The starting design was a nanobody that, as modelled, sat with all three of its CDR loops against a largely helical surface of a LysR family transcriptional regulator from Enterobacterales. Every structure and every verdict on binding here is a prediction drawn from a computed interface, not a measurement.

Target sequence, possibly a single domain of the protein: MPAVNLRHIEIFHAVMTTGNLIEAARMLYTSQPTVSRELARFEKGLGLQLFVRTRGRLKPTVQGLRLIE

Starting nanobody: QVQLVESGGGLVQAGDSLRLACAASGITRHILEMGWFRQAPGKEREYIARIIVAFGIAYYADSVKGRYTISRDNAKNTAYLQMNSLKPEDTANYYCAALRLNPGSGGFSTSIYWGQGTQVTVSS

Predicted complex (target, then binder):
């Protein structure tokens, strides 16, 4: 089983609810670089890309949307 | 677009248990979390508990830790609040809330939906 833990789920949830890494970091009382790194670790552990950047904006992928179904 | 209907409230004695249910209907896909709030007469609405729907992870306000449990039946789109060791100060109108992601706006617009509430009265 890939390494999926509570912290990774909280990171993913915060990003989904805010749509913004800076706001997610504020919700989690941490820094944006930490959120970005932890989110990347979560994606690697799942073997999925959950978010993409398009024209500087963060957007969920189809896989990201399916994870909350 | 999401309708929430609470049930299970009533009049009980101190020390009793109650289980509230919140049934979600309508467009229930992409609900990120469900939660419970309460409001006693003359007081502000108080956060009680929430559950991250996709992963079943629950959080609780300090005022109810150890006495309340939130859970969800994924097949029925229903969240439950099990309330044990009830006290007169738990008397309130209990509201269910759901936070839903709106995928048509790039997946980052969210809406919050509220139920009409169910009354819980705990006599001493």
């Amino acid at each position: 089983m890939p390494a999926v833990n509570l912290r990774h789920i909280e990171i993913f949830h915060a990003v989904m609810t805010t749509g913004n890494l800076i706001e997610a970091a504020r919700m989690l009382y941490t820094s944006q670089p930490t959120v970005s790194r932890e989110l990347a670790r979560f994606e690697k552990g799942l073997g999925l890309q959950l978010f993409v950047r398009t024209r500087g904006r963060l957007k969920p992928t189809v896989q990201g949307l399916r994870l909350i179904e | 677009q999401v309708q929430l209907v609470e049930s299970g409230g009533g009049l009980v004695q101190a020390g009793d248990s109650l289980r509230l249910a919140c049934a979600a209907s309508g467009i229930t896909r992409h609900i990120l979390e469900m939660g419970w709030f309460r409001q006693a007469p003359g007081k502000e609405r108080e956060y009680i508990a929430r559950i991250i729907v996709a992963f079943g992870i629950a959080y609780y306000a300090d005022s109810v830790k150890g006495r309340y449990t939130i859970s969800r039946d994924n097949a029925k789109n229903t969240a439950y609040l099990q309330m044990n060791s009830l006290k007169p100060e738990d008397t309130a109108n209990y509201y269910c809330a759901a936070l839903r992601l709106n995928p048509g706006s790039g997946g980052f617009s969210t809406s919050i939906y509220w139920g009409q509430g169910t009354q819980v009265t705990v006599s001493s």

Residues are numbered sequentially along each chain, without an antibody numbering scheme. In CDR1, the binder's H30 and E33 hydrogen-bonded to target E69 and H13 respectively, while its L32 lay against target M16, T17 and I68. In CDR2, I52, A54, F55 and I57 covered a mostly nonpolar stretch of the target's helices, and Y59 hydrogen-bonded to target E10. In CDR3, L99 met target T17, L101 met target I68, and F108 lay between a helix and a strand of the target.

The first variant, I57W in CDR2, was predicted to bind far more weakly than the starting design. The isoleucine had rested against target L6 and I9, whereas with tryptophan the nanobody could not be placed reliably. The large indole ring may have been hard to accommodate against this helix.

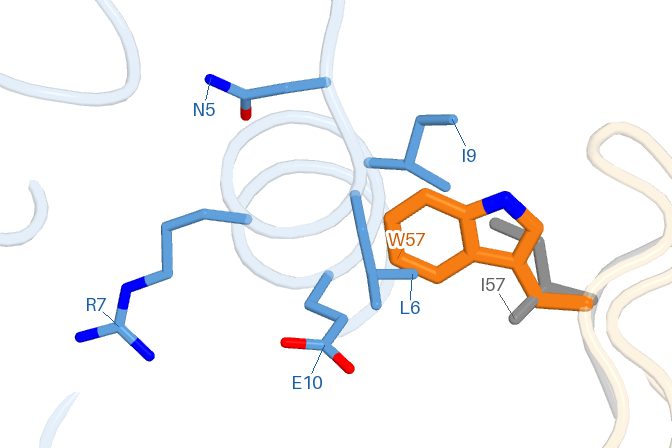
I57W superposed on the earlier pose near target N5, L6, R7, I9 and E10, with the old side chain gray, the new one orange and target residues blue. These views use one predicted model apiece and draw its polar contacts as dashes; some don't hold up in repeat predictions, and the text doesn't count them.

Combining L32Y in CDR1 with Y59R in CDR2 was predicted to weaken binding greatly. The leucine had bridged target M16, T17 and I68, and the tyrosine had bonded to target E10, but the variant had no dependable placement. Arginine can pair with glutamate in principle, though only if the geometry allows it. Either mutation could have been responsible.

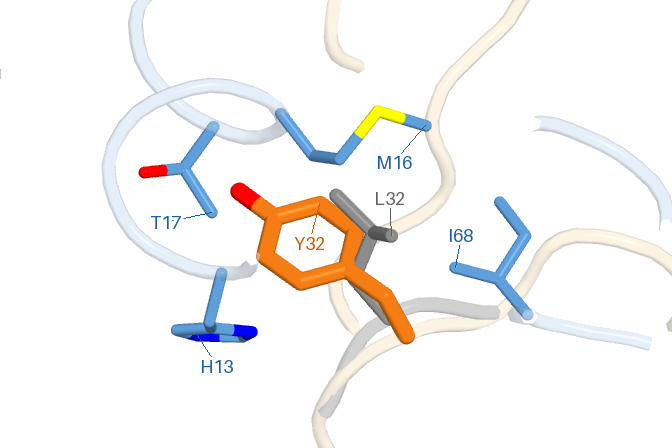
L32Y superposed on the earlier pose, beside target H13, M16, T17 and I68.

R29L in CDR1 with Y59L in CDR2 was predicted to impair binding. Position 29 lost its light contact with target E69, and position 59 lost its hydrogen bond to target E10, which a leucine side chain cannot form. The nanobody took up a different pose, with its L59 just grazing target E69. Removing two polar partners of acidic residues may have loosened the original orientation.

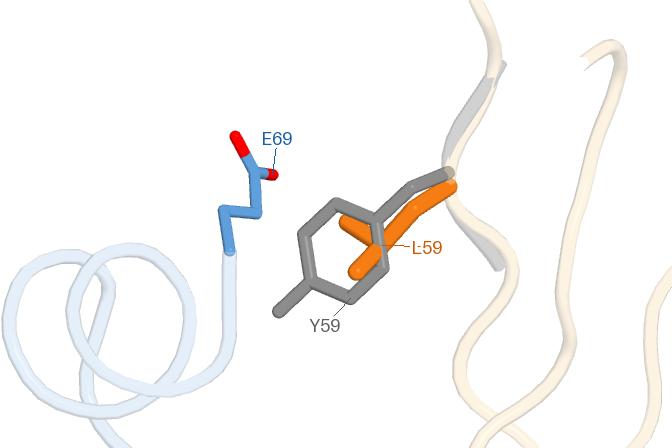
Y59L near target E69, with the old binder superposed on the new pose.

Two CDR3 mutations, G107D and T110I, gave a variant predicted to bind much more weakly. The glycine had only brushed target M16 and P60, and the threonine target T17, yet no trustworthy pose remained. Such faint contacts do not explain the loss, although replacing a flexible glycine could have changed the loop's shape.

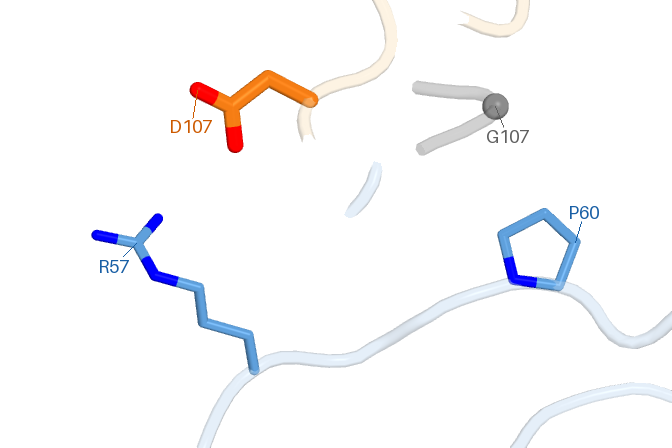
G107D overlaid on the earlier pose, near target R57 and P60.

F55D, in CDR2, was predicted to impair binding severely. The phenylalanine had nestled against target I9, F12 and L67, and the aspartate variant found no convincing position. All three partners are hydrophobic, so the likely cost was exchanging a broad nonpolar ring for a charge that prefers water.

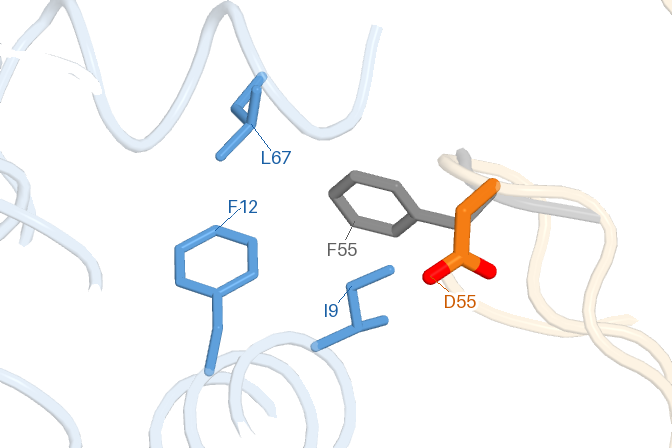
F55D overlaid on the earlier pose, among target I9, F12 and L67.

With E33A in CDR1 and G106L in CDR3, the nanobody was predicted to bind far more weakly. The glutamate had both touched and hydrogen-bonded to target H13, while the glycine had skimmed target P60. The new binding mode was uncertain. Alanine cannot supply that hydrogen bond, but its effect was not separated from the loop mutation.

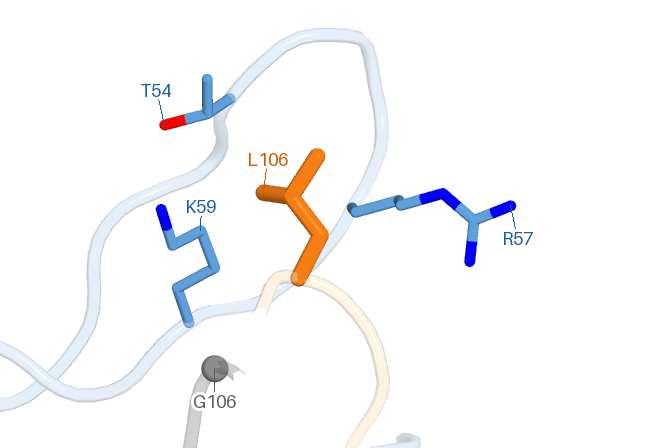
G106L superposed on the earlier pose, near target T54, R57 and K59.

Y59D in CDR2 together with G106F in CDR3 was predicted to weaken binding. The short, acidic aspartate lost the bond to target E10, itself acidic, and made no lasting contact. In CDR3, F106 reached target R55, L101 gained target M16 and P103 gained target L65, while L99 left target T17. The added contacts apparently did not make up for what was lost.

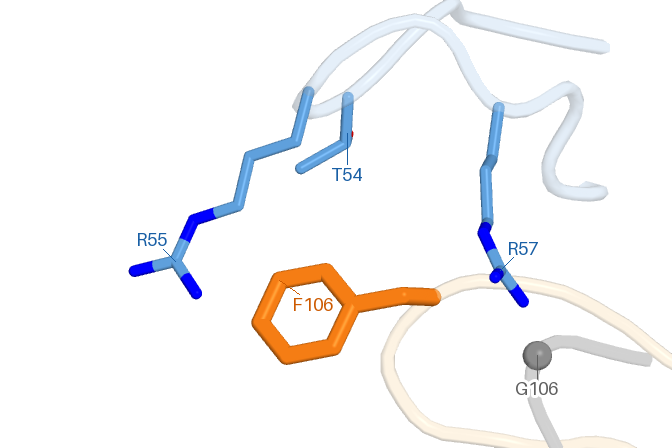
G106F near target T54, R55 and R57, with the old binder overlaid on the new pose.

The CDR2 mutation A54V was predicted to impair binding. Alanine had fitted against target I68, and with valine the pose became unreliable. Valine is also nonpolar but branches close to the backbone, which suggests that there was little spare room.

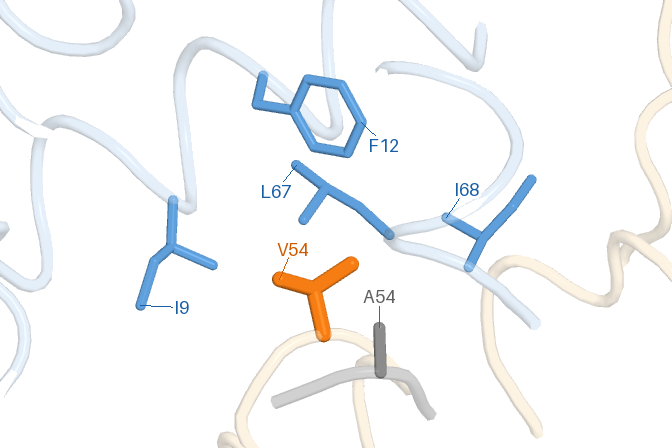
A54V with target I9, F12, L67 and I68.

The CDR3 mutation F108I was predicted to strengthen binding, and this variant replaced the starting design as the running best. Isoleucine kept the contacts with target M16, G19, F51 and P60 while giving up those with V15, L58 and K59. A smaller hydrophobic side chain may have sat more comfortably in this arrangement of the loop, though the contacts alone do not show why. Touching more residues need not mean a better fit.

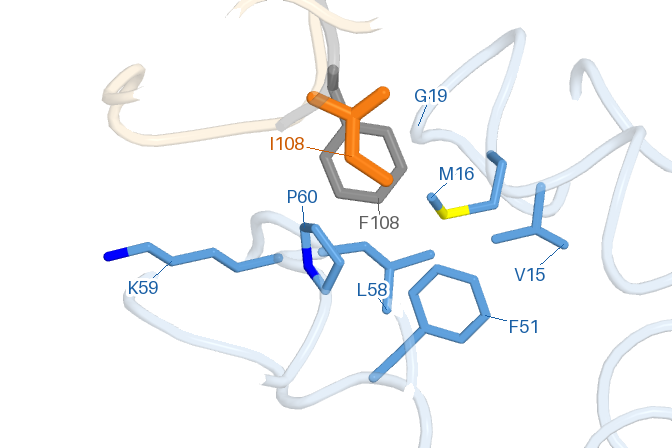
F108I with target V15, M16, G19, F51, L58, K59 and P60.

Adding G106M and T110G to CDR3 was predicted to weaken binding sharply relative to the new running best. The original residues had made only glancing contacts, position 106 with target K59 and position 110 with target M16 and T17, and the variant could not be positioned with confidence. Removing one glycine and introducing another may have altered the conformations that the loop preferred.

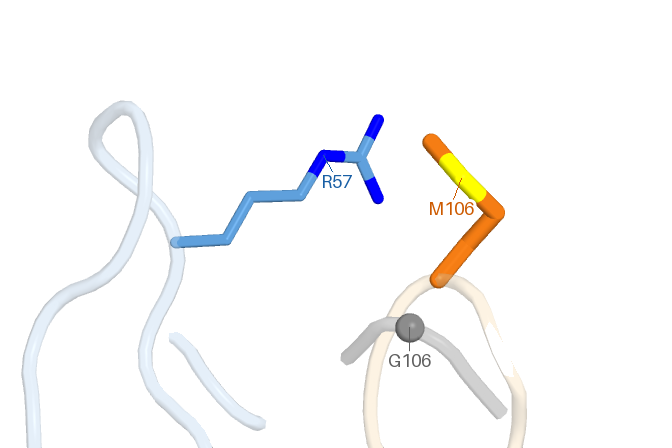
G106M superposed on the earlier pose, beside target R57.

The variant carrying L101Y and G107T, both in CDR3, was predicted to bind more weakly. Tyrosine firmed up the leucine's light contacts with target M16, L65 and I68 and added P60. Threonine leaned on target R57, where glycine had only brushed target L58. Elsewhere, however, binder H30 lost its hydrogen bond to target E69 and binder F55 left target F12, so local gains may have come at the other loops' expense.

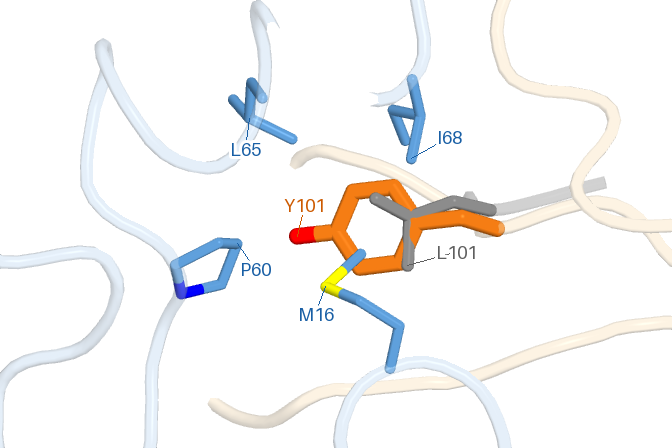
L101Y with target M16, P60, L65 and I68.

I108N in CDR3 was predicted to impair binding greatly. The isoleucine had lain against target M16, G19, F51 and P60, and with asparagine no reliable pose emerged. The two side chains are broadly similar in size, so the probable trouble was a polar amide in nonpolar surroundings.

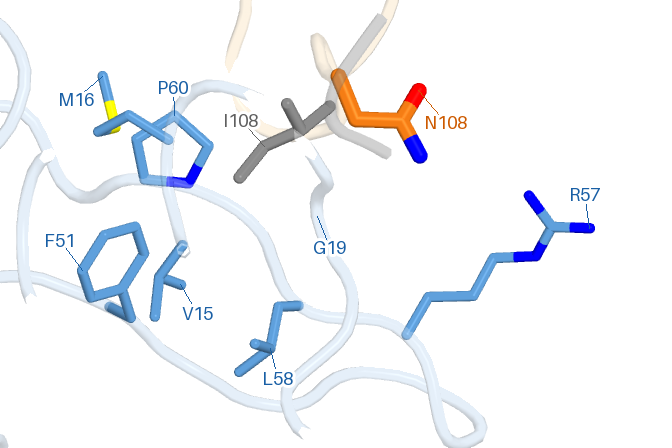
I108N overlaid on the earlier pose, among target V15, M16, G19, F51, R57, L58 and P60.

Pairing H30F in CDR1 with Y59Q in CDR2 gave a nanobody predicted to bind far more weakly. The histidine had lain along target L65, I68 and E69, hydrogen-bonding to the last, and the tyrosine had bonded to target E10. The variant's placement was doubtful. Phenylalanine cannot make the first bond and glutamine may be too short for the second, but their separate effects are unknown.

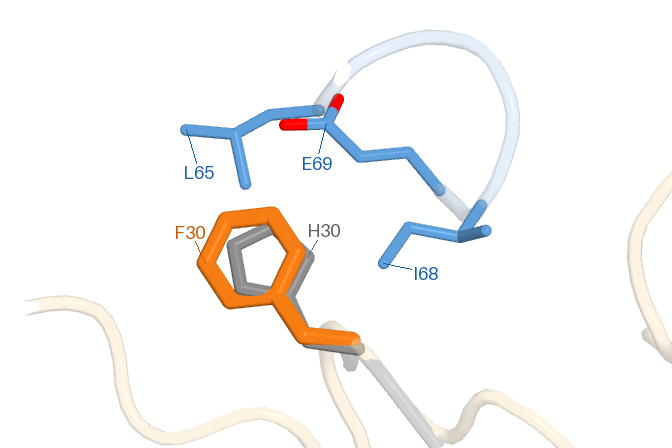
H30F with target L65, I68 and E69.

Pairing H30Y in CDR1 with G104D in CDR3 was predicted to improve binding, and both joined F108I in the running best. Tyrosine kept the contacts with target L65, I68 and E69, though without the hydrogen bond. Position 104 had no consistent contact before or after. The larger ring may have covered the helix better, or aspartate may have acted through loop shape or charge, so neither mutation can take the credit alone.

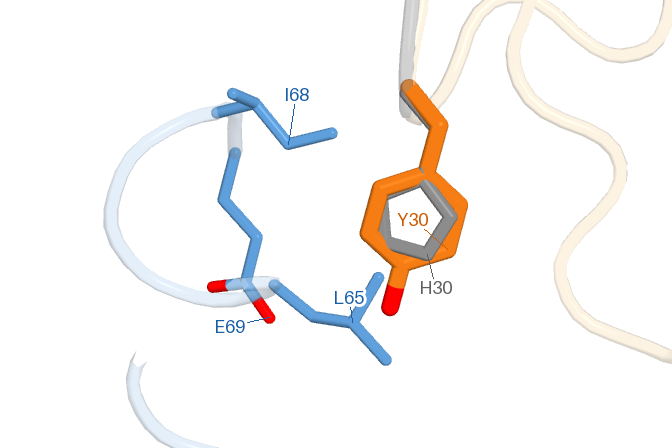
H30Y with target L65, I68 and E69.

With L101Y and I108F in CDR3, the nanobody was predicted to bind more tightly, and both mutations were carried forward. Tyrosine traded the leucine's contact with target I68 for M16, P60 and L65. The restored phenylalanine settled in a new spot against target M16, T17, T18, G19 and R57, no longer touching F51 or P60. L101Y had earlier been part of a losing pair, and phenylalanine at 108 had lost to isoleucine, which suggests that their value depended on each other or on the surrounding mutations.

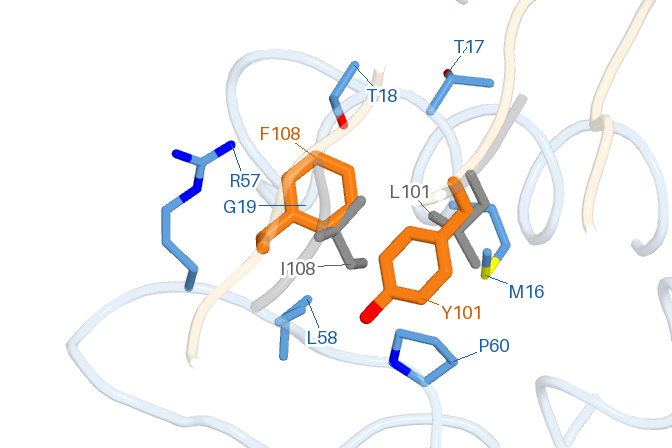
I108F and L101Y with target M16, T17, T18, G19, R57, L58 and P60.

Y101W in CDR3 was predicted to weaken binding greatly. Tryptophan touched the same target residues as tyrosine, M16, P60 and L65, so its own contacts do not explain the result. Binder F108, however, left target T17 and R57 and returned toward F51, K59 and P60. The bulkier ring may have pushed the loop out of its favorable arrangement.

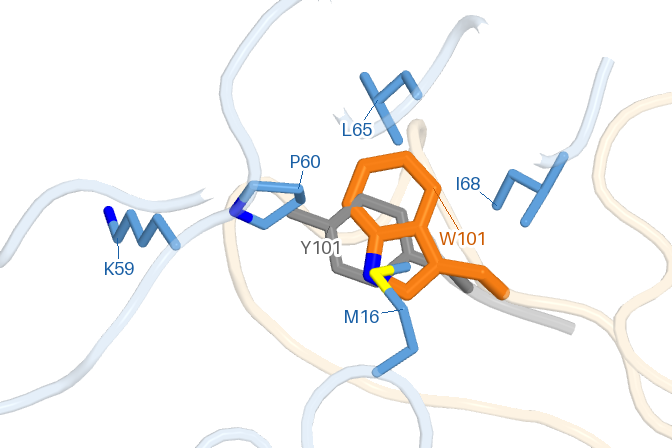
Y101W with target M16, K59, P60, L65 and I68.

The combination of I57W in CDR2 and F108Y in CDR3 was predicted to impair binding severely. The new tyrosine hydrogen-bonded to the backbone of target M16, T17 and T18. Tryptophan kept target L6 and I9 and also reached E10, which lost its hydrogen bond to binder Y59. Since I57W had fared badly alone, crowding there is a reasonable suspect, but F108Y was never tested separately.

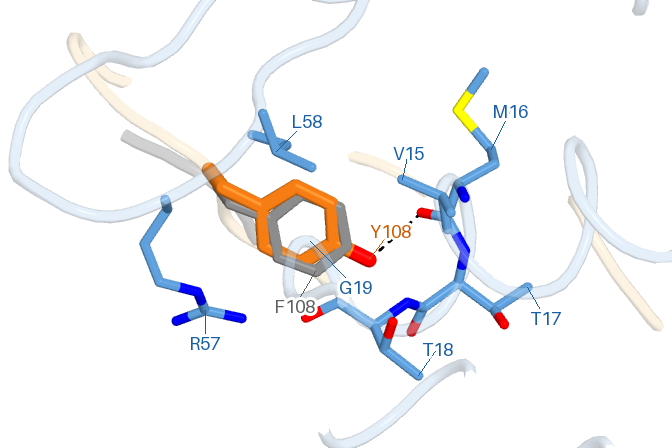
F108Y with target V15, M16, T17, T18, G19, R57 and L58.

The overall best was the variant produced by L101Y and I108F, and it was predicted to bind far more tightly than the starting design. Because position 108 had returned to phenylalanine, it differed from the start only by H30Y, L101Y and G104D. In its confidently modelled interface, binder Y30 lay against target L65 and I68, and binder R29 formed a salt bridge with target E69.

Final nanobody: QVQLVESGGGLVQAGDSLRLACAASGITRYILEMGWFRQAPGKEREYIARIIVAFGIAYYADSVKGRYTISRDNAKNTAYLQMNSLKPEDTANYYCAALRYNPDSGGFSTSIYWGQGTQVTVSS

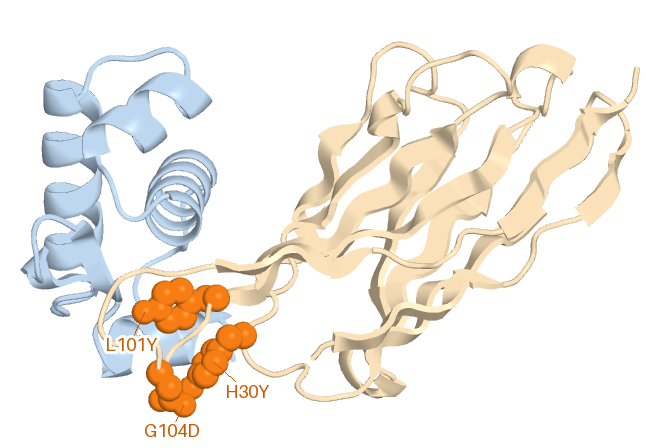
The whole final complex, with the target pale blue, the binder pale orange and the side chains that differ from the start as orange spheres.

For this target, the predictions favored closely sized hydrophobic side chains over the helices: binder L32 against target M16, T17 and I68, a small A54 against I68, aromatic F55 against I9 and F12, and compact I57 against L6 and I9. Around these, the best design kept polar partners, with binder E33 at target H13, Y59 at target E10 and R29 at target E69. Every variant replacing one of those three fared worse, although each also carried another mutation. The predictions also favored tyrosines at binder positions 30 and 101, near target L65, in the company of D104 and F108. Position 108 did best with a nonpolar side chain beside target M16 and G19, either isoleucine or phenylalanine depending on context.

They disfavored a charge at binder position 55, a polar amide at 108, and extra bulk in the form of valine at 54 or tryptophan at 57 or 101. On the less direct evidence of paired mutations, they also favored leaving the binder's G106, G107 and T110 alone, perhaps because these lightly contacting residues help CDR3 hold its shape.